Nanobody variants against archaemetzincin

The target was archaemetzincin, a zinc metalloprotease. The modelled site combined its N-terminal segment with nearby strands, loops and parts of helices, offering both hydrophobic and charged side chains.

Target sequence: MTYERVFIRLAAAGDFDKKFLFDFQKELQNTLYDNGIKATCFYNNSGTIEVDKIPSGAYTSHIGKYNTQILFSYGQEKREDSMKKLGKADVLLKVLVIVDVEIFKKGFTGLLFGEAEVGKDIAIISTAPLENHFKSAFLIKERALKEALHELGHTLGLDHCKNPGCAMNVSKDIYDIDEKKKKYCIDCLNILFNGHR

Starting nanobody (VHH): EVKLVESGGGLVQPGGSLRLSCAASGFIFSKYLMGWYRQTPGKQRDLVADIMNPDLTFYGDSVKGRFTISRDNTKNTVYLQMNSLKPEDTAVYYCARPRTYRRRGASYWGQGTQVTVSS

Backbone model:
Amino acid sequence: MTYERVFIRLAAAGDFDKKFLFDFQKELQNTLYDNGIKATCFYNNSGTIEVDKIPSGAYTSHIGKYNTQILFSYGQEKREDSMKKLGKADVLLKVLVIVDVEIFKKGFTGLLFGEAEVGKDIAIISTAPLENHFKSAFLIKERALKEALHELGHTLGLDHCKNPGCAMNVSKDIYDIDEKKKKYCIDCLNILFNGHR
Amino acid sequence: EVKLVESGGGLVQPGGSLRLSCAASGFIFSKYLMGWYRQTPGKQRDLVADIMNPDLTFYGDSVKGRFTISRDNTKNTVYLQMNSLKPEDTAVYYCARPRTYRRRGASYWGQGTQVTVSS
Repeated sequence: MTYERVFIRLAAAGDFDKKFLFDFQKELQNTLYDNGIKATCFYNNSGTIEVDKIPSGAYTSHIGKYNTQILFSYGQEKREDSMKKLGKADVLLKVLVIVDVEIFKKGFTGLLFGEAEVGKDIAIISTAPLENHFKSAFLIKERALKEALHELGHTLGLDHCKNPGCAMNVSKDIYDIDEKKKKYCIDCLNILFNGHR
Repeated sequence: EVKLVESGGGLVQPGGSLRLSCAASGFIFSKYLMGWYRQTPGKQRDLVADIMNPDLTFYGDSVKGRFTISRDNTKNTVYLQMNSLKPEDTAVYYCARPRTYRRRGASYWGQGTQVTVSS
């Protein structure tokens, strides 16, 4: 199998309810396990919940949103910190950056829920575009889990997928996210565990 | 040479407890993920628990809340405290230094220690 054990540092930056972050951590770990990925999710190496301020240079005033390139750099710093503290152990380490502000990337004009490069180590999600009128913590968490699964899937080598309900479908809006399942389809699972579709 | 030696298995009644130990040598113990796996006849080895450090652990769903993995890096030893044992916990338990990525290195296994839970 391509990935048997993965460590995921959750790098939360913004103004988050720690109960939300606690529930998200536990449920992301269970969601990944249900997809055959044995993950250990953590906010810092001591096992406590750490929430940072968003990097000051990420805000772009003429756009009114936060630049994902700066958030990738923030995620890379968190990854390097964890690798040093783990003593460069022979483990697969990914970082999921979680922010509560609107994000943008160069060349994309739609709603951006997250970003990751295929086969790299940093994923970004934002909860800002996931909110609804009622600010239901449950609904935001469910949407965040689906988006996290999507972006982490990219870091594990998955491209976008057109199979109905697959977490790797492209989402243009929150309704597309709500129609997804917290599952990779069989073709994506074959890529993850067998290295081919 | 990587060497892993388990001890502490045995026969125990349902509801009882056992503590498994694994003495490791031949590598820088503190730098590696260590784990306990179990196997019943005709089945693949299943991950029971693993540990990088005391705050970075994983437990299989069937043992969560009953089993506790720990390590002592000064003694190069990993432990599995097994409480509230059930007949379905009967298996051969293996200490491991597992690979985490299929293209890097190999998993290393101990000889295994039998745990039997029956009245």

Every structure and binding effect here is a computed estimate, plausible but never measured. Residues are numbered sequentially along each chain, not by an antibody scheme. Each mutant was made from, and compared with, the best design so far, called the parent. All edits were in the binder.

The first mutant carried T57->E in CDR2, where threonine grazed target T40. It was a poorer predicted binder and had no reliable pose, so its contacts could not be read. A longer, charged side chain may fit badly beside this target strand.

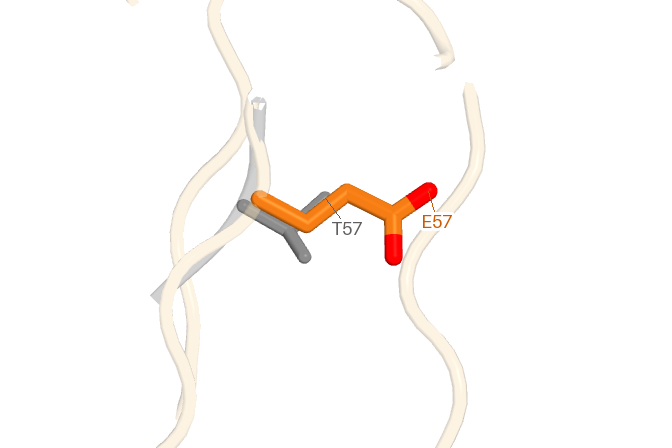
T57->E, with the old side chain gray and the new one orange; target residues, blue in close-ups, are too distant to appear here. Here and below, any dashes link polar atoms that lie close in one sampled model; some don't hold up in repeat predictions, and the text doesn't count them.

In CDR3, R104->T replaced an arginine that lightly touched target D90. Predicted affinity fell, and the binder could not be placed with confidence. So faint a contact hardly explains the loss, though a short, branched residue might have altered the loop's shape.

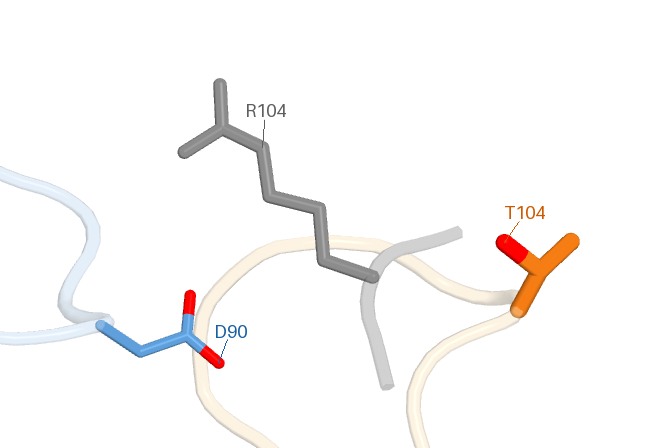
R104->T laid onto the parent's pose, with target D90.

F58->D exchanged a CDR2 phenylalanine, which rested against target Y33, for aspartate. This was predicted to destabilize the complex, and no dependable pose emerged. A small carboxylate is probably a poor substitute for a nonpolar surface against a tyrosine ring.

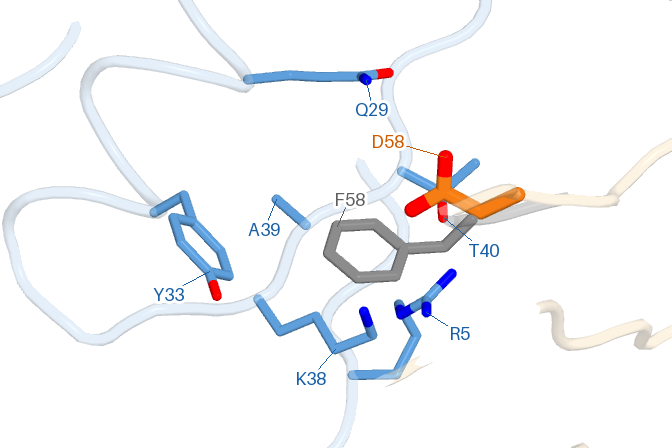
F58->D among target R5, Y33, K38 and T40.

At the same position, F58->G removed the side chain facing target Y33 altogether. The mutant was a poorer predicted binder, with an uncertain pose. Since glycine adds no charge, lost packing is a plausible cause shared with the aspartate mutant, although added flexibility could also matter.

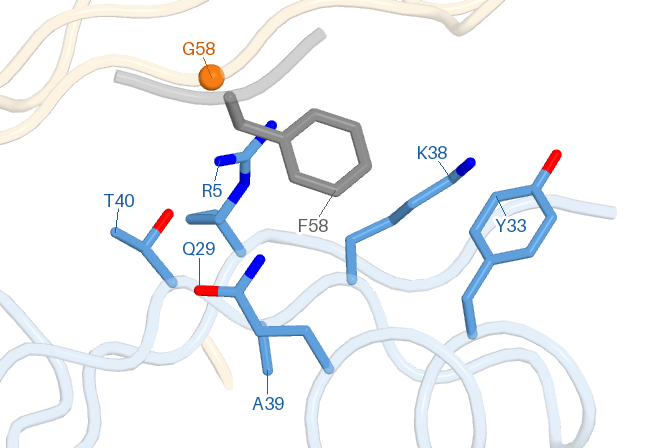
F58->G with target R5, Y33, K38 and T40.

The edit R99->H changed a CDR3 arginine that formed a salt bridge with target E4. Predicted affinity dropped, leaving no trustworthy view of the interface. Histidine is shorter and mostly uncharged at neutral pH, so it probably could not maintain that pairing.

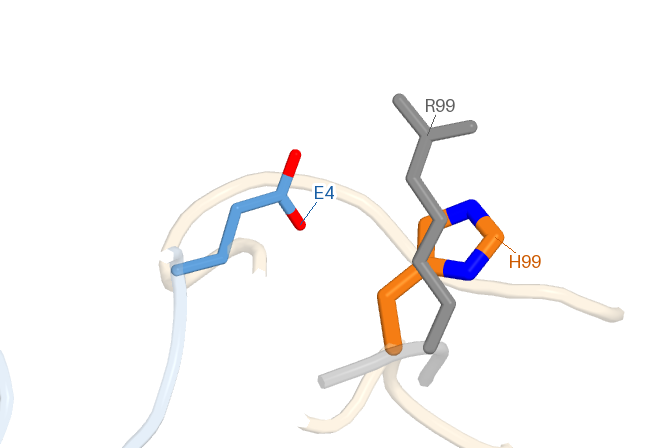
R99->H overlaid on the parent's pose, beside target E4.

Further along CDR3, R102->H replaced an arginine that only brushed target T2. The result was a poorer predicted binder that could not be reliably positioned. The parent's contacts do not account for this.

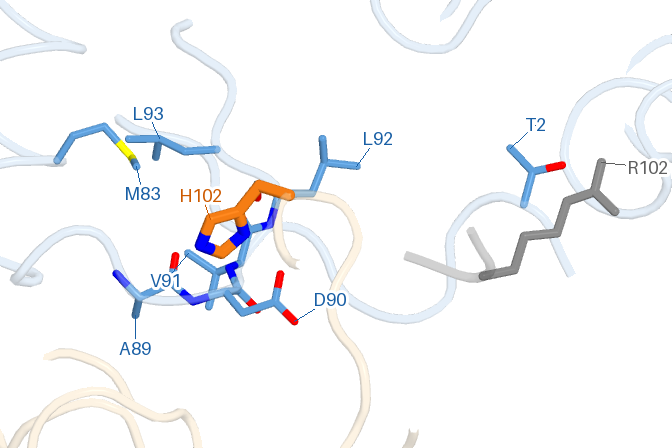
R102->H laid onto the parent's pose, near target T2, D90, V91 and L92.

In CDR1, L33->M altered a leucine lying against target R5 and F7. The edit was predicted to destabilize the complex, and the pose became uncertain. Both residues are hydrophobic, so this spot may prefer leucine's compact, branched shape to a more flexible chain.

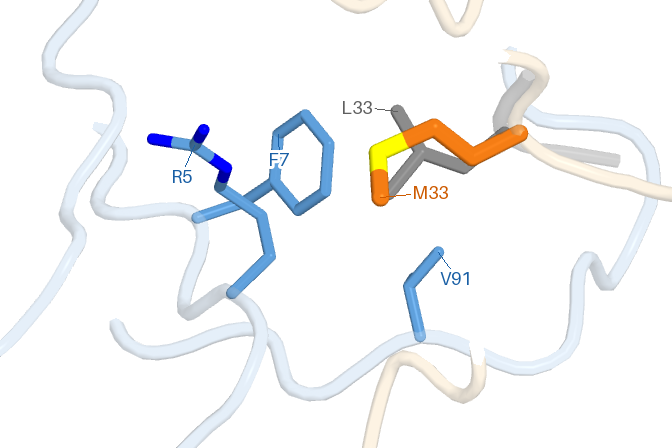
L33->M with target R5, F7 and V91.

One mutant combined D50->W in CDR2 with T100->Q in CDR3. The aspartate had packed against target R5 and formed a salt bridge with it, while the threonine had touched target V91. Predicted affinity fell, and no clear pose was found. Replacing a charge partner with a bulky ring is an obvious suspect, but neither edit was tried alone.

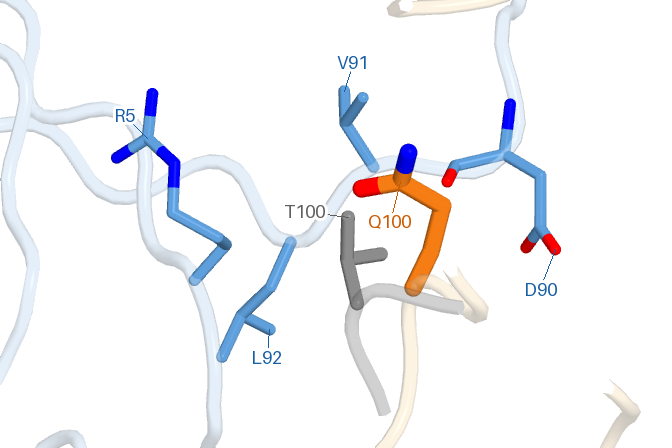
T100->Q from the double mutant, overlaid on the parent's pose with target R5, D90, V91 and L92.

R103->D reversed the charge of a CDR3 residue that had no consistent contact with the target. Predicted affinity rose, and this mutant became the parent. The aspartate only grazed target M1 and T2, but its neighbors gained contacts. Binder T100 formed a backbone-to-backbone hydrogen bond with target E4, binder Y101 met target M1, and binder R102 met target E4. Interrupting a run of three arginines may have eased repulsion within the loop and let it settle along the target's N-terminus.

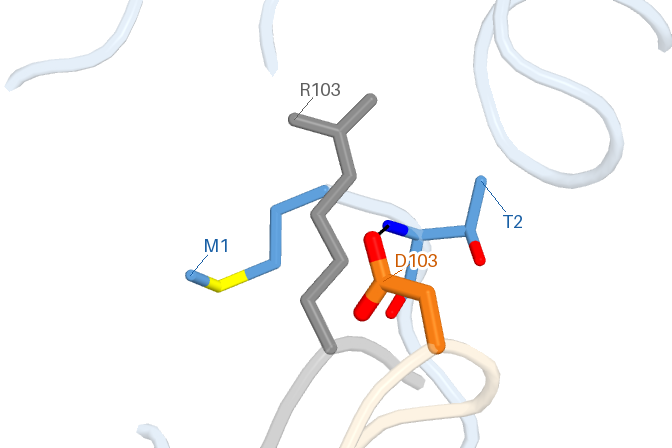
R103->D beside target M1 and T2.

T57->N and F58->M were then made together. In the parent, the threonine skimmed target T40, and the phenylalanine now lay against target R5, Y33 and K38. The pair was predicted to stabilize the complex, and both edits were carried forward. Binder N57 made a backbone hydrogen bond to target T40, while M58 kept the phenylalanine's partners. Elsewhere, binder K31 gained a backbone-to-backbone hydrogen bond with target D90, binder R99 packed against target E4, and binder T100 lost a hydrogen bond to the backbone of target D90. Flexible methionine may fit this patch more comfortably, though this mutant alone could not separate the edits.

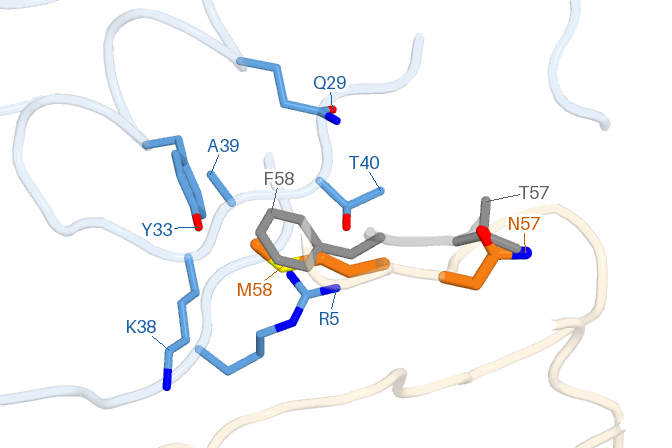
T57->N and F58->M with target R5, Y33, K38 and T40.

N57->T restored threonine where asparagine had hydrogen-bonded to target T40. Predicted affinity was essentially unchanged, and the parent kept N57. Threonine made the same backbone hydrogen bond, and binder R102 picked up a contact with target Y3. Asparagine therefore seemed dispensable, which points to F58->M as the main source of the preceding gain.

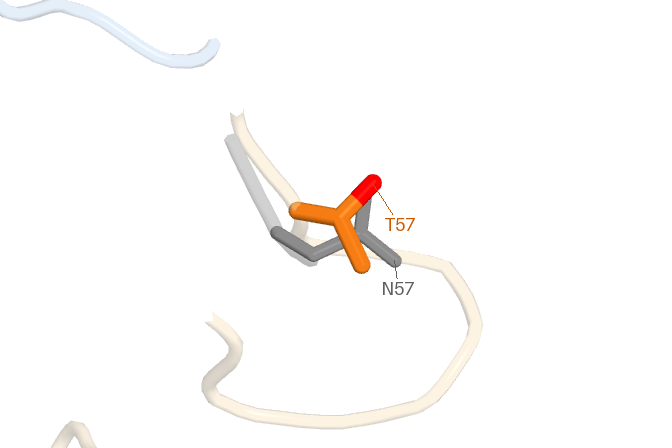
N57->T, with no target residue near enough to be drawn.

R104->Y placed an aromatic ring where the arginine, in this parent, had no lasting target contact. The mutant was about as good a predicted binder as the parent and was not kept. The tyrosine lay against target M1 and binder R102 reached target Y3, while binder R99 lost its packing against target E4. Set beside the threonine result, this suggests that size may matter more than charge here, although the two mutants had different parents.

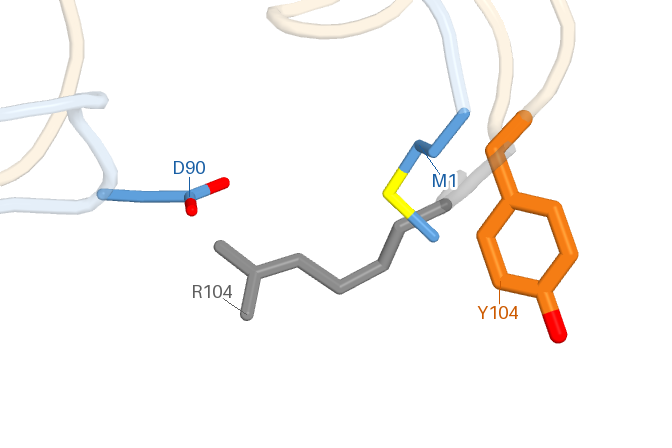
R104->Y with target M1 and D90.

Back in CDR1, K31->M changed the lysine whose backbone bonded to the backbone of target D90. Predicted affinity fell sharply, and no credible pose remained. Methionine has the same backbone, so that bond alone does not explain the loss. The lysine's positive charge may have complemented the acidic D90, or its polarity may have helped the loop hold its shape.

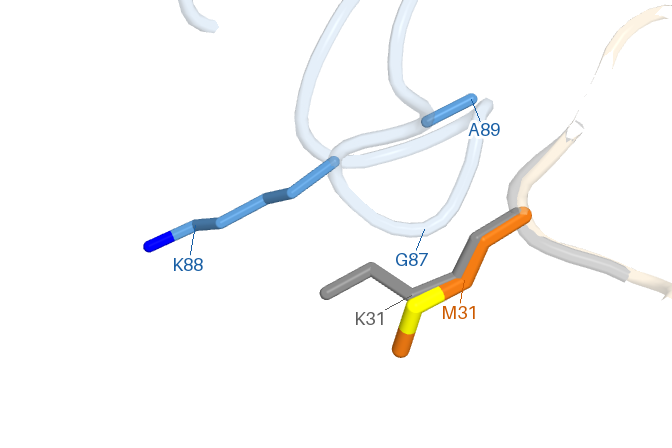
K31->M laid onto the parent's pose, near target G87, K88 and A89.

D55->E lengthened an acidic CDR2 residue that sat against target S46. This gave a better predicted binder, which became the parent. Glutamate contacted target N45 as well as S46, so its extra methylene probably supplied useful reach. The gain came even though binder R99 lost its salt bridge and packing with target E4, and binder Y101 lost contact with target L92. That salt bridge was apparently not essential in this setting.

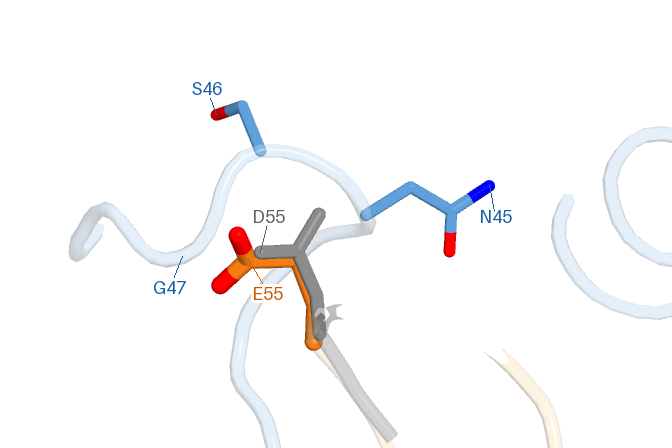
D55->E beside target N45, S46 and G47.

M58->D put aspartate in place of the methionine nestled against target R5, Y33 and K38. It was predicted to destabilize the complex severely and was not kept. No reliable pose was obtained. Although arginine and lysine might seem to invite an acid, every variant at this position fits a need for nonpolar bulk against their long stems and the tyrosine ring.

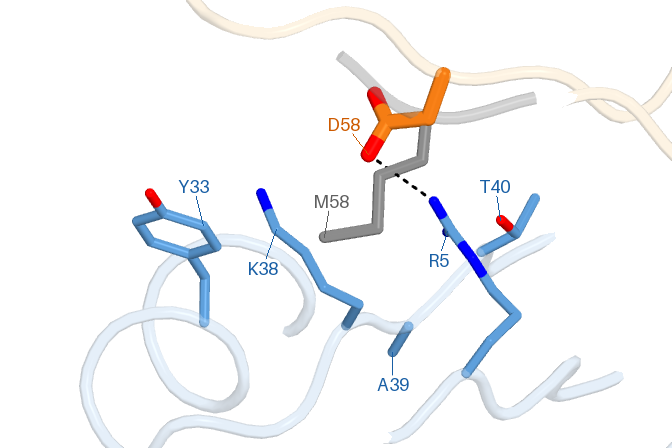
M58->D among target R5, Y33, K38 and T40.

The best design overall carried D55->E, T57->N, F58->M and R103->D. It was a far better predicted binder than the start, with a confidently modelled interface.

Final sequence: EVKLVESGGGLVQPGGSLRLSCAASGFIFSKYLMGWYRQTPGKQRDLVADIMNPELNMYGDSVKGRFTISRDNTKNTVYLQMNSLKPEDTAVYYCARPRTYRDRGASYWGQGTQVTVSS

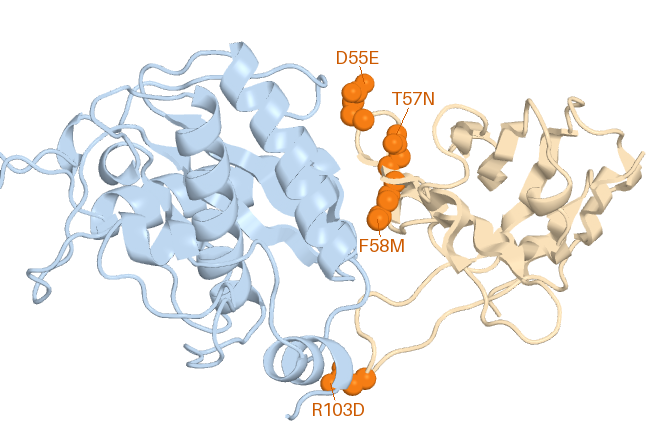
The final complex, with the target pale blue, the binder pale orange and the side chains that differ from the start as orange spheres.

The predictions favor a hydrophobic center with well-fitted side chains. Binder L33, M52 and L56 gathered around target F7, and binder M58 covered target R5, Y33 and K38, while binder D50 paired with the charge of R5. Leucine was preferred to methionine at position 33. At 58, methionine appeared better than phenylalanine, and aspartate and glycine were disfavored. Elsewhere in CDR2, the predictions favor glutamate at 55, reaching target N45 and S46, and a small, neutral polar residue at 57 over glutamate.

They also favor a CDR3 that lies along the target's N-terminus. In the final model, binder T100 and R102 made backbone hydrogen bonds there, R102 formed a salt bridge with target E4, and Y101 covered target M1 and Y3. Aspartate was preferred to arginine at 103 despite making little contact itself, and 104 accepted arginine or tyrosine. In CDR1, lysine is worth keeping at 31, beside target D90. The predictions argue against histidine at 99 or 102, threonine at 104, and the pairing of tryptophan at 50 with glutamine at 100, and most strongly against methionine at 31 or aspartate at 58.